Biochemist: A phenylalanine on one strand of our target, galactokinase, has side chains from three segments of the minibinder gathered around it.

The target sequence is: MEGVASLFGKQVLREVDENGLFDKITEIRKKFGDRAFLRAMHFFEENKRVEKEVTALKNKNFDAFKKNVIESGQSSYMYNQNVYPAFDVCNQSVSVALCIAEKILKDKGAWRVHGGGFAGTMQAFVPNELLDIYLTEMKKVFGENSCYVLSIRPYGGIKVL

The starting binder is: SDEDELEFHLRFASDDEAIEKVLAYLQAQDVGDTELAEELAKAVVKFFRENGPDFEIVILRVN

Structure prediction before any mutation:
Amino acid sequence: MEGVASLFGKQVLREVDENGLFDKITEIRKKFGDRAFLRAMHFFEENKRVEKEVTALKNKNFDAFKKNVIESGQSSYMYNQNVYPAFDVCNQSVSVALCIAEKILKDKGAWRVHGGGFAGTMQAFVPNELLDIYLTEMKKVFGENSCYVLSIRPYGGIKVL
Amino acid sequence: SDEDELEFHLRFASDDEAIEKVLAYLQAQDVGDTELAEELAKAVVKFFRENGPDFEIVILRVN
Repeated sequence: MEGVASLFGKQVLREVDENGLFDKITEIRKKFGDRAFLRAMHFFEENKRVEKEVTALKNKNFDAFKKNVIESGQSSYMYNQNVYPAFDVCNQSVSVALCIAEKILKDKGAWRVHGGGFAGTMQAFVPNELLDIYLTEMKKVFGENSCYVLSIRPYGGIKVL
Repeated sequence: SDEDELEFHLRFASDDEAIEKVLAYLQAQDVGDTELAEELAKAVVKFFRENGPDFEIVILRVN
């Protein structure tokens, strides 16, 4: 990714527009390979998606936020290609987790691979009505200690001094 | 406060702690801009604290 950004004299891809990447597609593919181009497109679009996520939350539009999370995860799978190593197709634990999450959460939640993906982490926004079944099914497949719930409550549990 | 750090469902004592956890566990989207990543983490924490959506954030480790 650094190599691709350097073709534009930039430190980060967020300052490169989509047309700039396409204008150099042949050079990028020849010098760095096809996956480098796909990953550059992912990073460019991911910056835009994160801006949309911030805007959605500031406008209290949680549905738009969730849609962008799902699209980010799809881009990670299709273009960033960080969900499983291409040389080891028989070991795709994150892909299995994404499949299970989609079956349970459908159009009510959001999910995506977390970080580099190869560390085997996935994030999800789970409706409370689906939380128990989500945890139960995931623990059945990935172990009792596989799930961490990050509760962010409106001042719940705050000590008043 | 300190009690929020010890729950089965993680609760955060302060906005700074909540932002740190969200950044560590939620923000790993492939952006090279740490300022934008922090802005998202802050927006998530602020939204959840102010609006109390009927959702939990779940991090799954498959291995």

Structural biologist: That is target Phe125. The binder lays three helices and a strand across this site. All structures and outcomes here are model predictions, untested by experiment.

Biochemist: Is the binder variant p.Glu56Asp predicted to bind more strongly?

Structural biologist: No, it appears comparable, so the starting design remains our baseline. The shorter strand residue loses target Leu131 but keeps hydrogen bonds to Ser151 and the Val126 backbone.

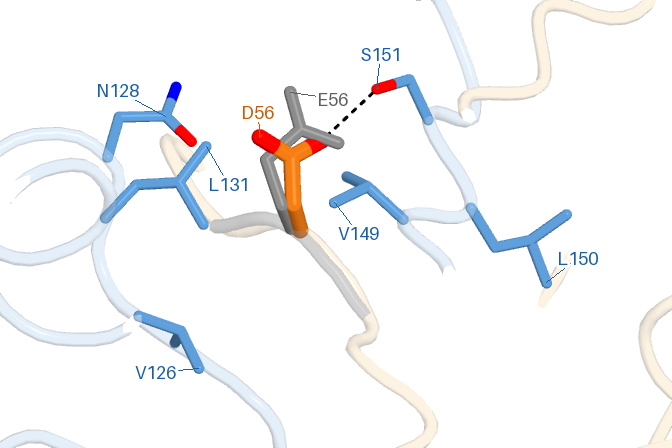
p.Glu56Asp near target Val126, Leu131 and Ser151, with the old side chain gray, the new orange and target residues blue. Only one of the repeated predictions is pictured each time, with dashes for its possible hydrogen bonds; the text follows the consensus of the predictions, so the two can differ.

Biochemist: Would p.Asp4Ala, p.Leu26Glu and p.Phe47Arg tighten or loosen the grip?

Structural biologist: Loosen it greatly, by prediction, with no reliable pose emerging. Asp4 has no steady partner, but helical Leu26 packs against target Gln123 and Phe125, and Phe47 against Leu57, Lys60 and Phe62. Charges probably suit these largely nonpolar patches poorly.

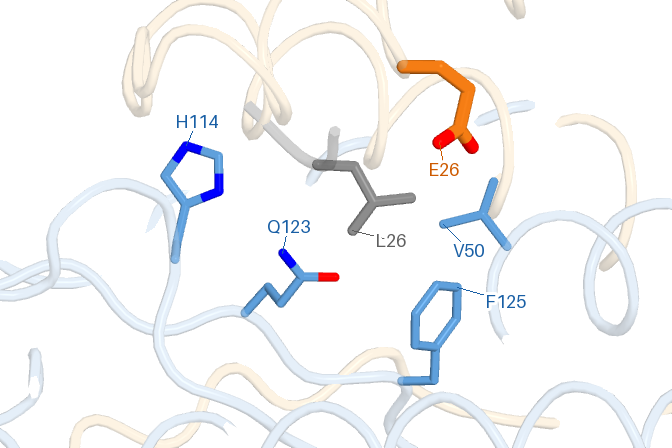
p.Leu26Glu overlaid on the baseline pose, near target Gln123 and Phe125.

Biochemist: Do p.Ser1Tyr, p.Val58Phe and p.Leu60His make the association less stable?

Structural biologist: Yes, much less in the model. Position 1 stays free. On the strand, Phe58 reaches beyond valine's target partners, Val126 and Tyr134, to Leu131 and Leu135. His60 hydrogen-bonds to Tyr134 but gives up Phe142. Crowding or buried polarity could be responsible.

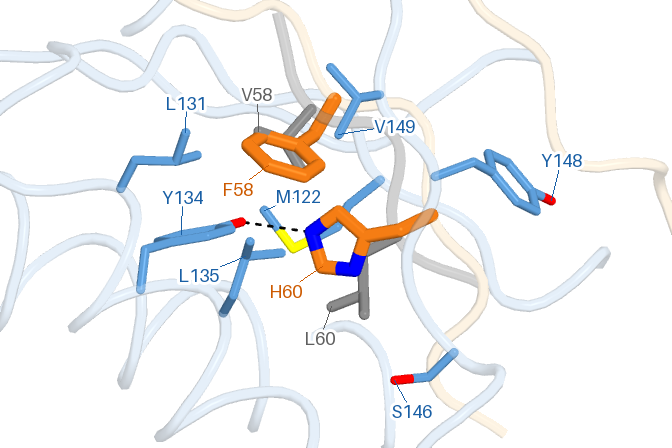
p.Val58Phe and p.Leu60His among target Met122, Leu131, Tyr134 and Leu135.

Biochemist: How would you classify p.Ser1Asn with p.Ala28Ser and p.Asn51His: stronger, weaker or unchanged?

Structural biologist: Much weaker, as computed. Position 1 remains free, helix position 28 grazes target Gly115 instead of Arg112, and His51 loses target Lys60. Binder Leu26 also leaves Phe125, but these changes hardly explain such a drop.

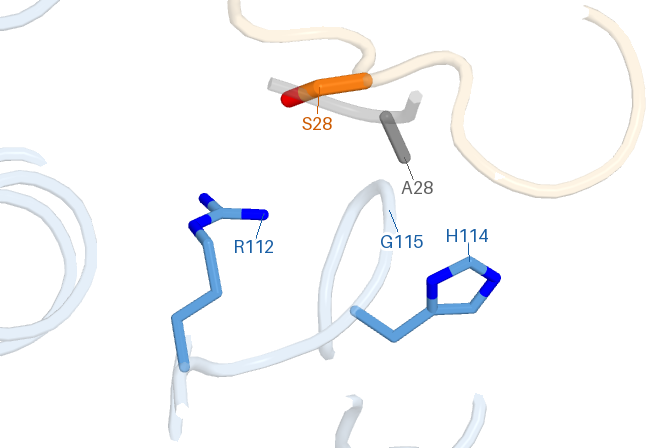
p.Ala28Ser near target Arg112, His114 and Gly115.

Biochemist: Is p.Glu56Lys predicted to bind more strongly?

Structural biologist: Yes, and it becomes the baseline. Lysine keeps the backbone bond to target Val126 and packing against Leu131 and Val149, while trading a Ser151 hydrogen bond for one to Asn128. Neither acid makes that bond, so it may be the advantage. Binder Glu7 and Leu10 also engage target Tyr148, while binder Leu26 leaves Phe125.

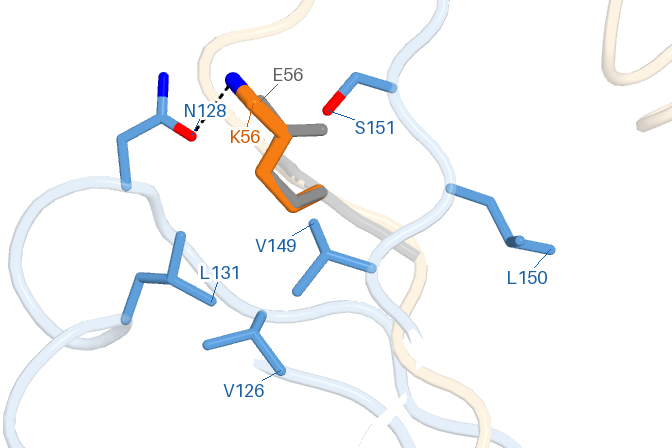
p.Glu56Lys near target Asn128, Leu131, Val149 and Ser151.

Biochemist: Would p.Val62Ile tighten or loosen the grip?

Structural biologist: Likely neither, the model says, so valine stays. Just past the strand, both residues touch target Ser93 and Phe142 and bond to the Gly120 backbone. Isoleucine also reaches Val94, without evident benefit.

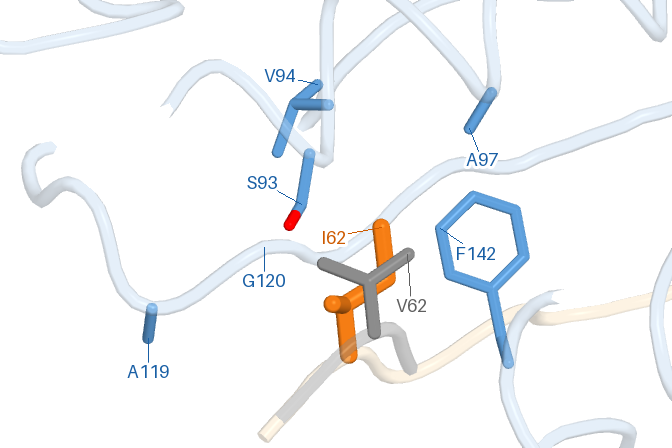
p.Val62Ile near target Ser93, Val94, Gly120 and Phe142.

Biochemist: Do p.Glu3Arg, p.Leu6Ala and p.Ala13Pro destabilize the association?

Structural biologist: Yes, predicted stability falls. The original residues, in and just after the first helix, only brush target Ala119, Thr121 and Leu150; their replacements lose even that. Hydrogen bonds from binder Glu7 to Tyr148 and binder Gln27 to Arg112 vanish too, suggesting an indirect effect.

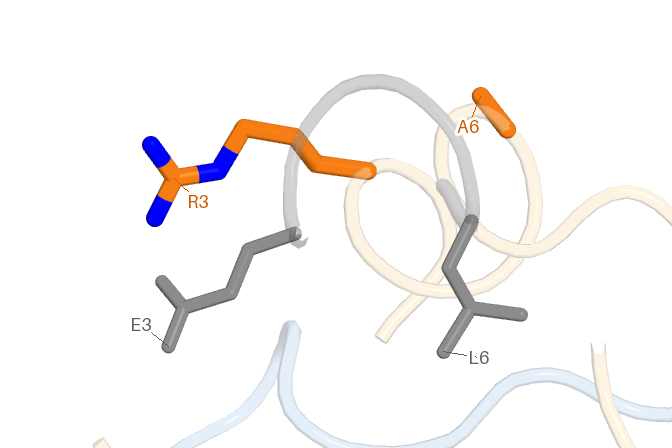
p.Leu6Ala and p.Glu3Arg, with the baseline overlaid on the new pose and no target residue close enough to draw.

Biochemist: Which bin does p.Ile57Val belong in: stronger, weaker or no change?

Structural biologist: No predicted change, so isoleucine stays. Valine preserves the strand's packing against target Phe125 and Leu150 and its backbone bond to Leu150. The extra carbon seems dispensable.

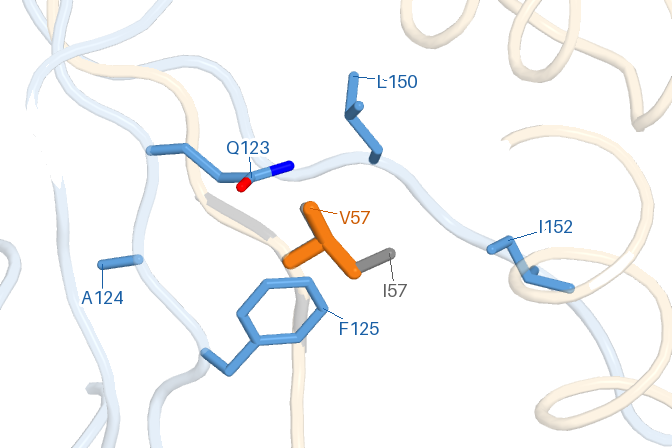
p.Ile57Val beside target Phe125 and Leu150.

Biochemist: Is a variant with p.Asp16Asn, p.Lys42Arg and p.Phe47Tyr predicted to bind more strongly?

Structural biologist: No, it looks comparable and is set aside. In the second helix, Asn16 turns glancing contact with target Ile152 and Arg153 into packing and a hydrogen bond to the Arg153 backbone. Position 42 stays free, and Tyr47 keeps phenylalanine's partners.

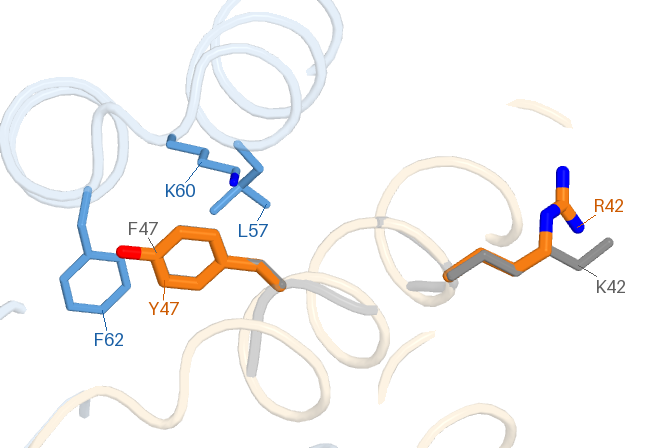
p.Phe47Tyr and p.Lys42Arg, with target Leu57, Lys60 and Phe62.

Biochemist: Would p.Asp30His, p.Glu50Pro and p.Phe55Tyr tighten or loosen the grip?

Structural biologist: Loosen it sharply in the model, and the pose shifts. In the second helix, His30 forfeits aspartate's hydrogen bonds to target His114 and the Gly115 and Gly116 backbone. Position 50 has no partner, though proline could disrupt its helix. Tyr55 keeps its strand's aromatic packing and adds bonds to target Lys66 and Lys108. No single culprit is isolated.

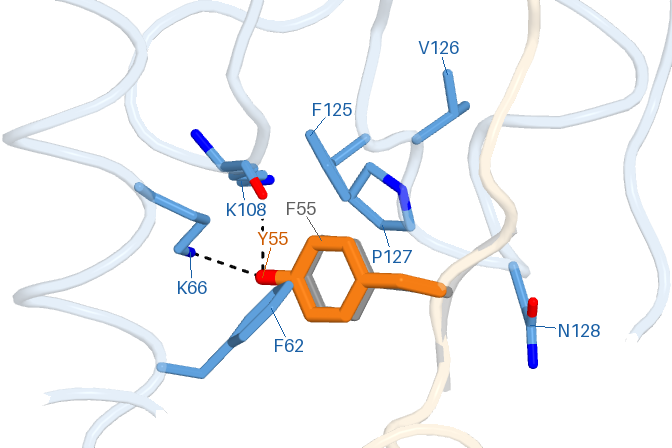
p.Phe55Tyr among target Phe62, Lys66, Lys108 and Phe125.

Biochemist: Do p.Ile19Met, p.Lys46Leu and p.Leu60Gln make the association less stable?

Structural biologist: Yes, far less by prediction, with a shifted pose. In the second helix, Met19 loses target Leu150 and Ile152; position 46 remains free. Gln60, like histidine earlier, bonds to Tyr134 and abandons Phe142. This methionine-lined pocket may prefer a nonpolar occupant, although neither substitution comes alone.

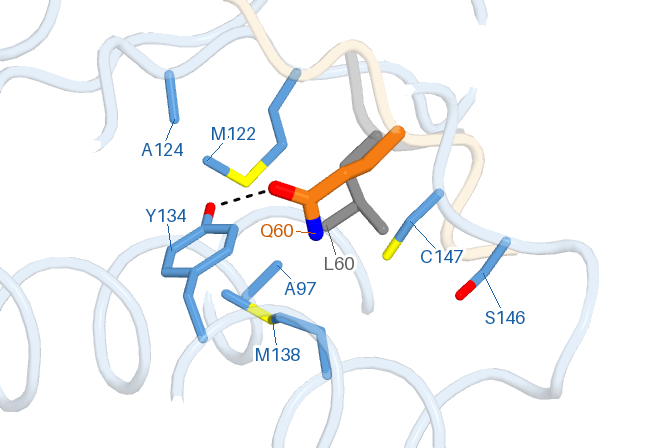
p.Leu60Gln near target Met122, Tyr134 and Met138.

Biochemist: Stronger, weaker or unchanged for p.Asp30Lys, p.Ala43Val and p.Ile59Asp?

Structural biologist: Much weaker, as modelled, and the binder shifts. Lys30 loses aspartate's hydrogen bonds. In the third helix, Val43 adds target Val54 and Lys58 to Leu57. On the strand, Asp59 exchanges packing against target Gln123 and Leu150 for a His114 hydrogen bond, plausibly a poor trade.

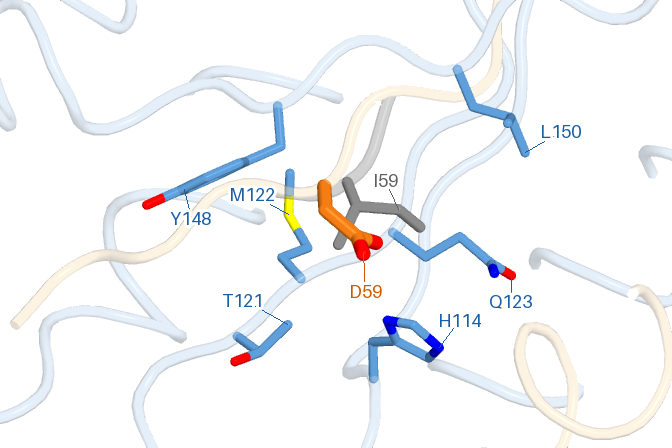
p.Ile59Asp near target His114, Gln123, Tyr148 and Leu150.

Biochemist: Are p.Arg11Met, p.Glu50Asp and p.Lys56Glu together predicted to strengthen binding?

Structural biologist: No, it appears weaker. Met11 loses a faint first-helix contact with target Tyr148, and position 50 stays free. Glu56 forms a salt bridge with target Arg153 but loses the Asn128 bond, consistent with the earlier preference for lysine.

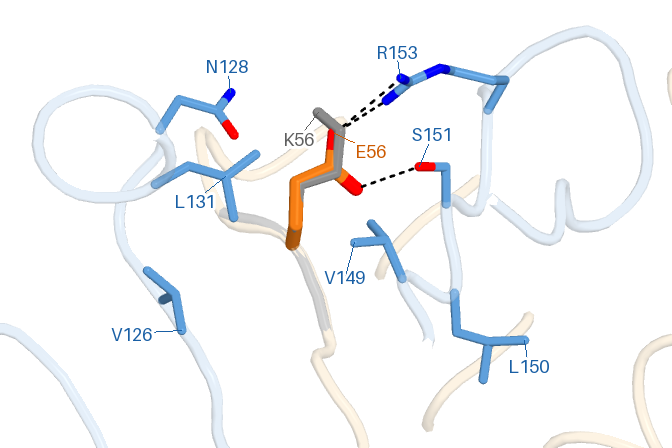
p.Lys56Glu near target Asn128, Ser151 and Arg153.

Biochemist: Would p.Glu3Arg, p.Asp16Asn and p.Arg61Val tighten or loosen the grip?

Structural biologist: Tighten it, by prediction, giving a new baseline. Arg3 has no steady partner, and Asn16 again engages target Ile152 and Arg153. Val61 retains arginine's packing against target Tyr148 and backbone bond to Ser146. Valine favors strands, which might help, but the three contributions cannot be separated.

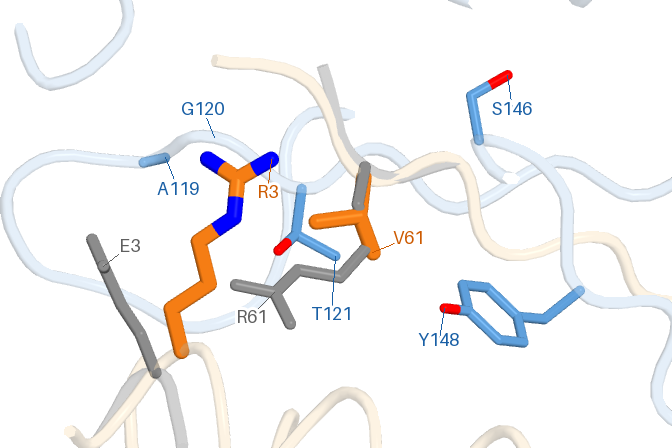
p.Arg61Val and p.Glu3Arg, with target Ala119, Ser146 and Tyr148.

Biochemist: Does p.Phe55Glu make the association less stable?

Structural biologist: Yes, far less in the model. Glutamate gains a salt bridge with target Lys66 and still touches Phe62, Val126 and Pro127, but loses Phe125. An ion pair apparently cannot replace a ring in this hydrophobic cluster.

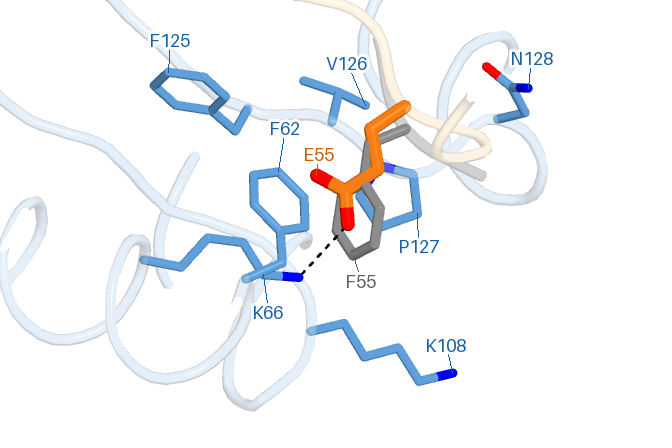
p.Phe55Glu among target Phe62, Lys66, Phe125 and Pro127.

Biochemist: Which bin for p.Asp15Thr: stronger, weaker or no change?

Structural biologist: No change is expected, so aspartate stays. Neither side chain at this loop position steadily touches the target.

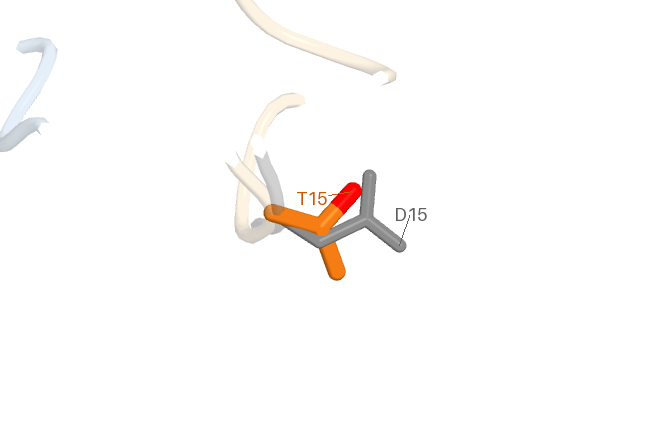
p.Asp15Thr, with no target residue close enough to draw.

Biochemist: Is a variant with p.Ser14Asp, p.Lys42Arg and p.Val62Ile predicted to bind more strongly?

Structural biologist: No, it appears comparable, and the baseline stands. Positions 14 and 42 remain free. Ile62 again reaches target Val94, though here it loses the Gly120 backbone bond.

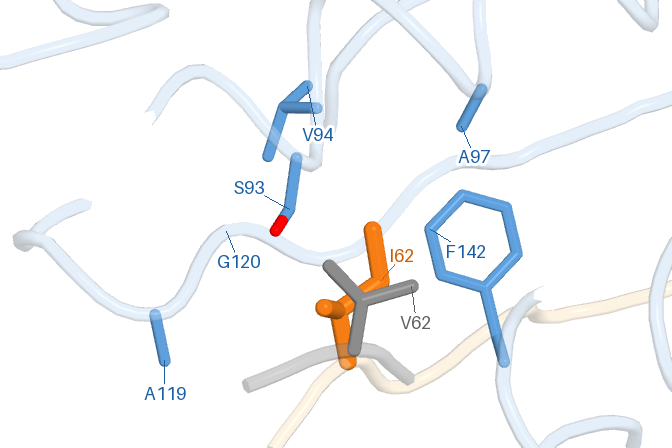
p.Val62Ile beside target Ser93, Val94, Gly120 and Phe142.

Biochemist: Would p.Lys42Arg alone tighten or loosen the grip?

Structural biologist: Likely neither, as computed, so lysine stays. This third-helix position keeps its charge and still has no steady target partner.

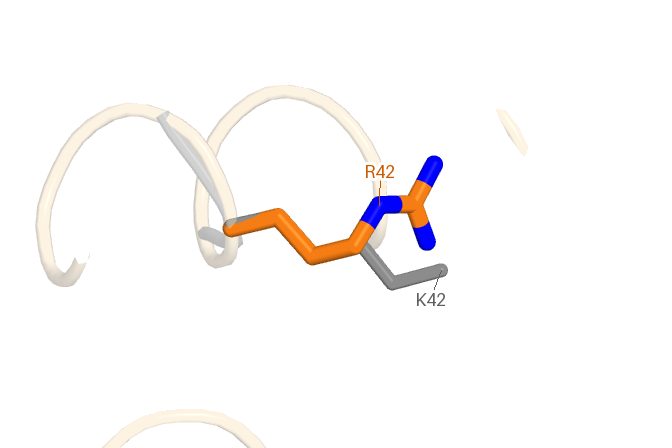
p.Lys42Arg, with no target residue near enough to draw.

Biochemist: Which design is best overall?

Structural biologist: The one carrying p.Glu3Arg, p.Asp16Asn, p.Glu56Lys and p.Arg61Val. It is predicted to bind far better than the start, with a confidently modelled interface.

Its sequence is: SDRDELEFHLRFASDNEAIEKVLAYLQAQDVGDTELAEELAKAVVKFFRENGPDFKIVILVVN

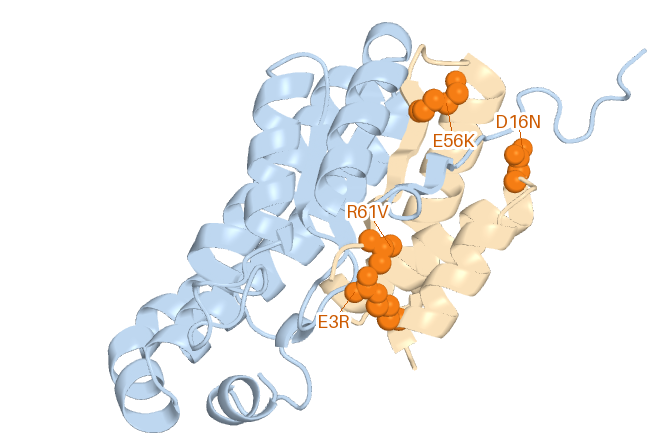
The final complex, with the target pale blue, the binder pale orange and side chains differing from the start as orange spheres.

Biochemist: What does this target want from a binder?

Structural biologist: The predictions favor a strand whose backbone pairs with target Gly120 to Val126 on one side and Ser146 to Leu150 on the other. It should offer an aromatic ring at binder position 55 for target Phe62 and Phe125, lysine at 56 for Asn128, and aliphatic side chains from 57 to 62, with isoleucine or valine acceptable at 57 and 62.

On the binder's helices, they favor keeping Asp30 against the target's His114 to Gly116 loop, nonpolar Ile19 and Leu26, and an aromatic at 47. Asn16 adds a hydrogen bond, though its own benefit is unproven.

The clearest thing to avoid is an acid at 55. Combined mutations also caution against charges at 26, 47 and 59, bulk at 58 and polarity at 60. Here, a new hydrogen bond or salt bridge is not predicted to make up for lost hydrophobic packing.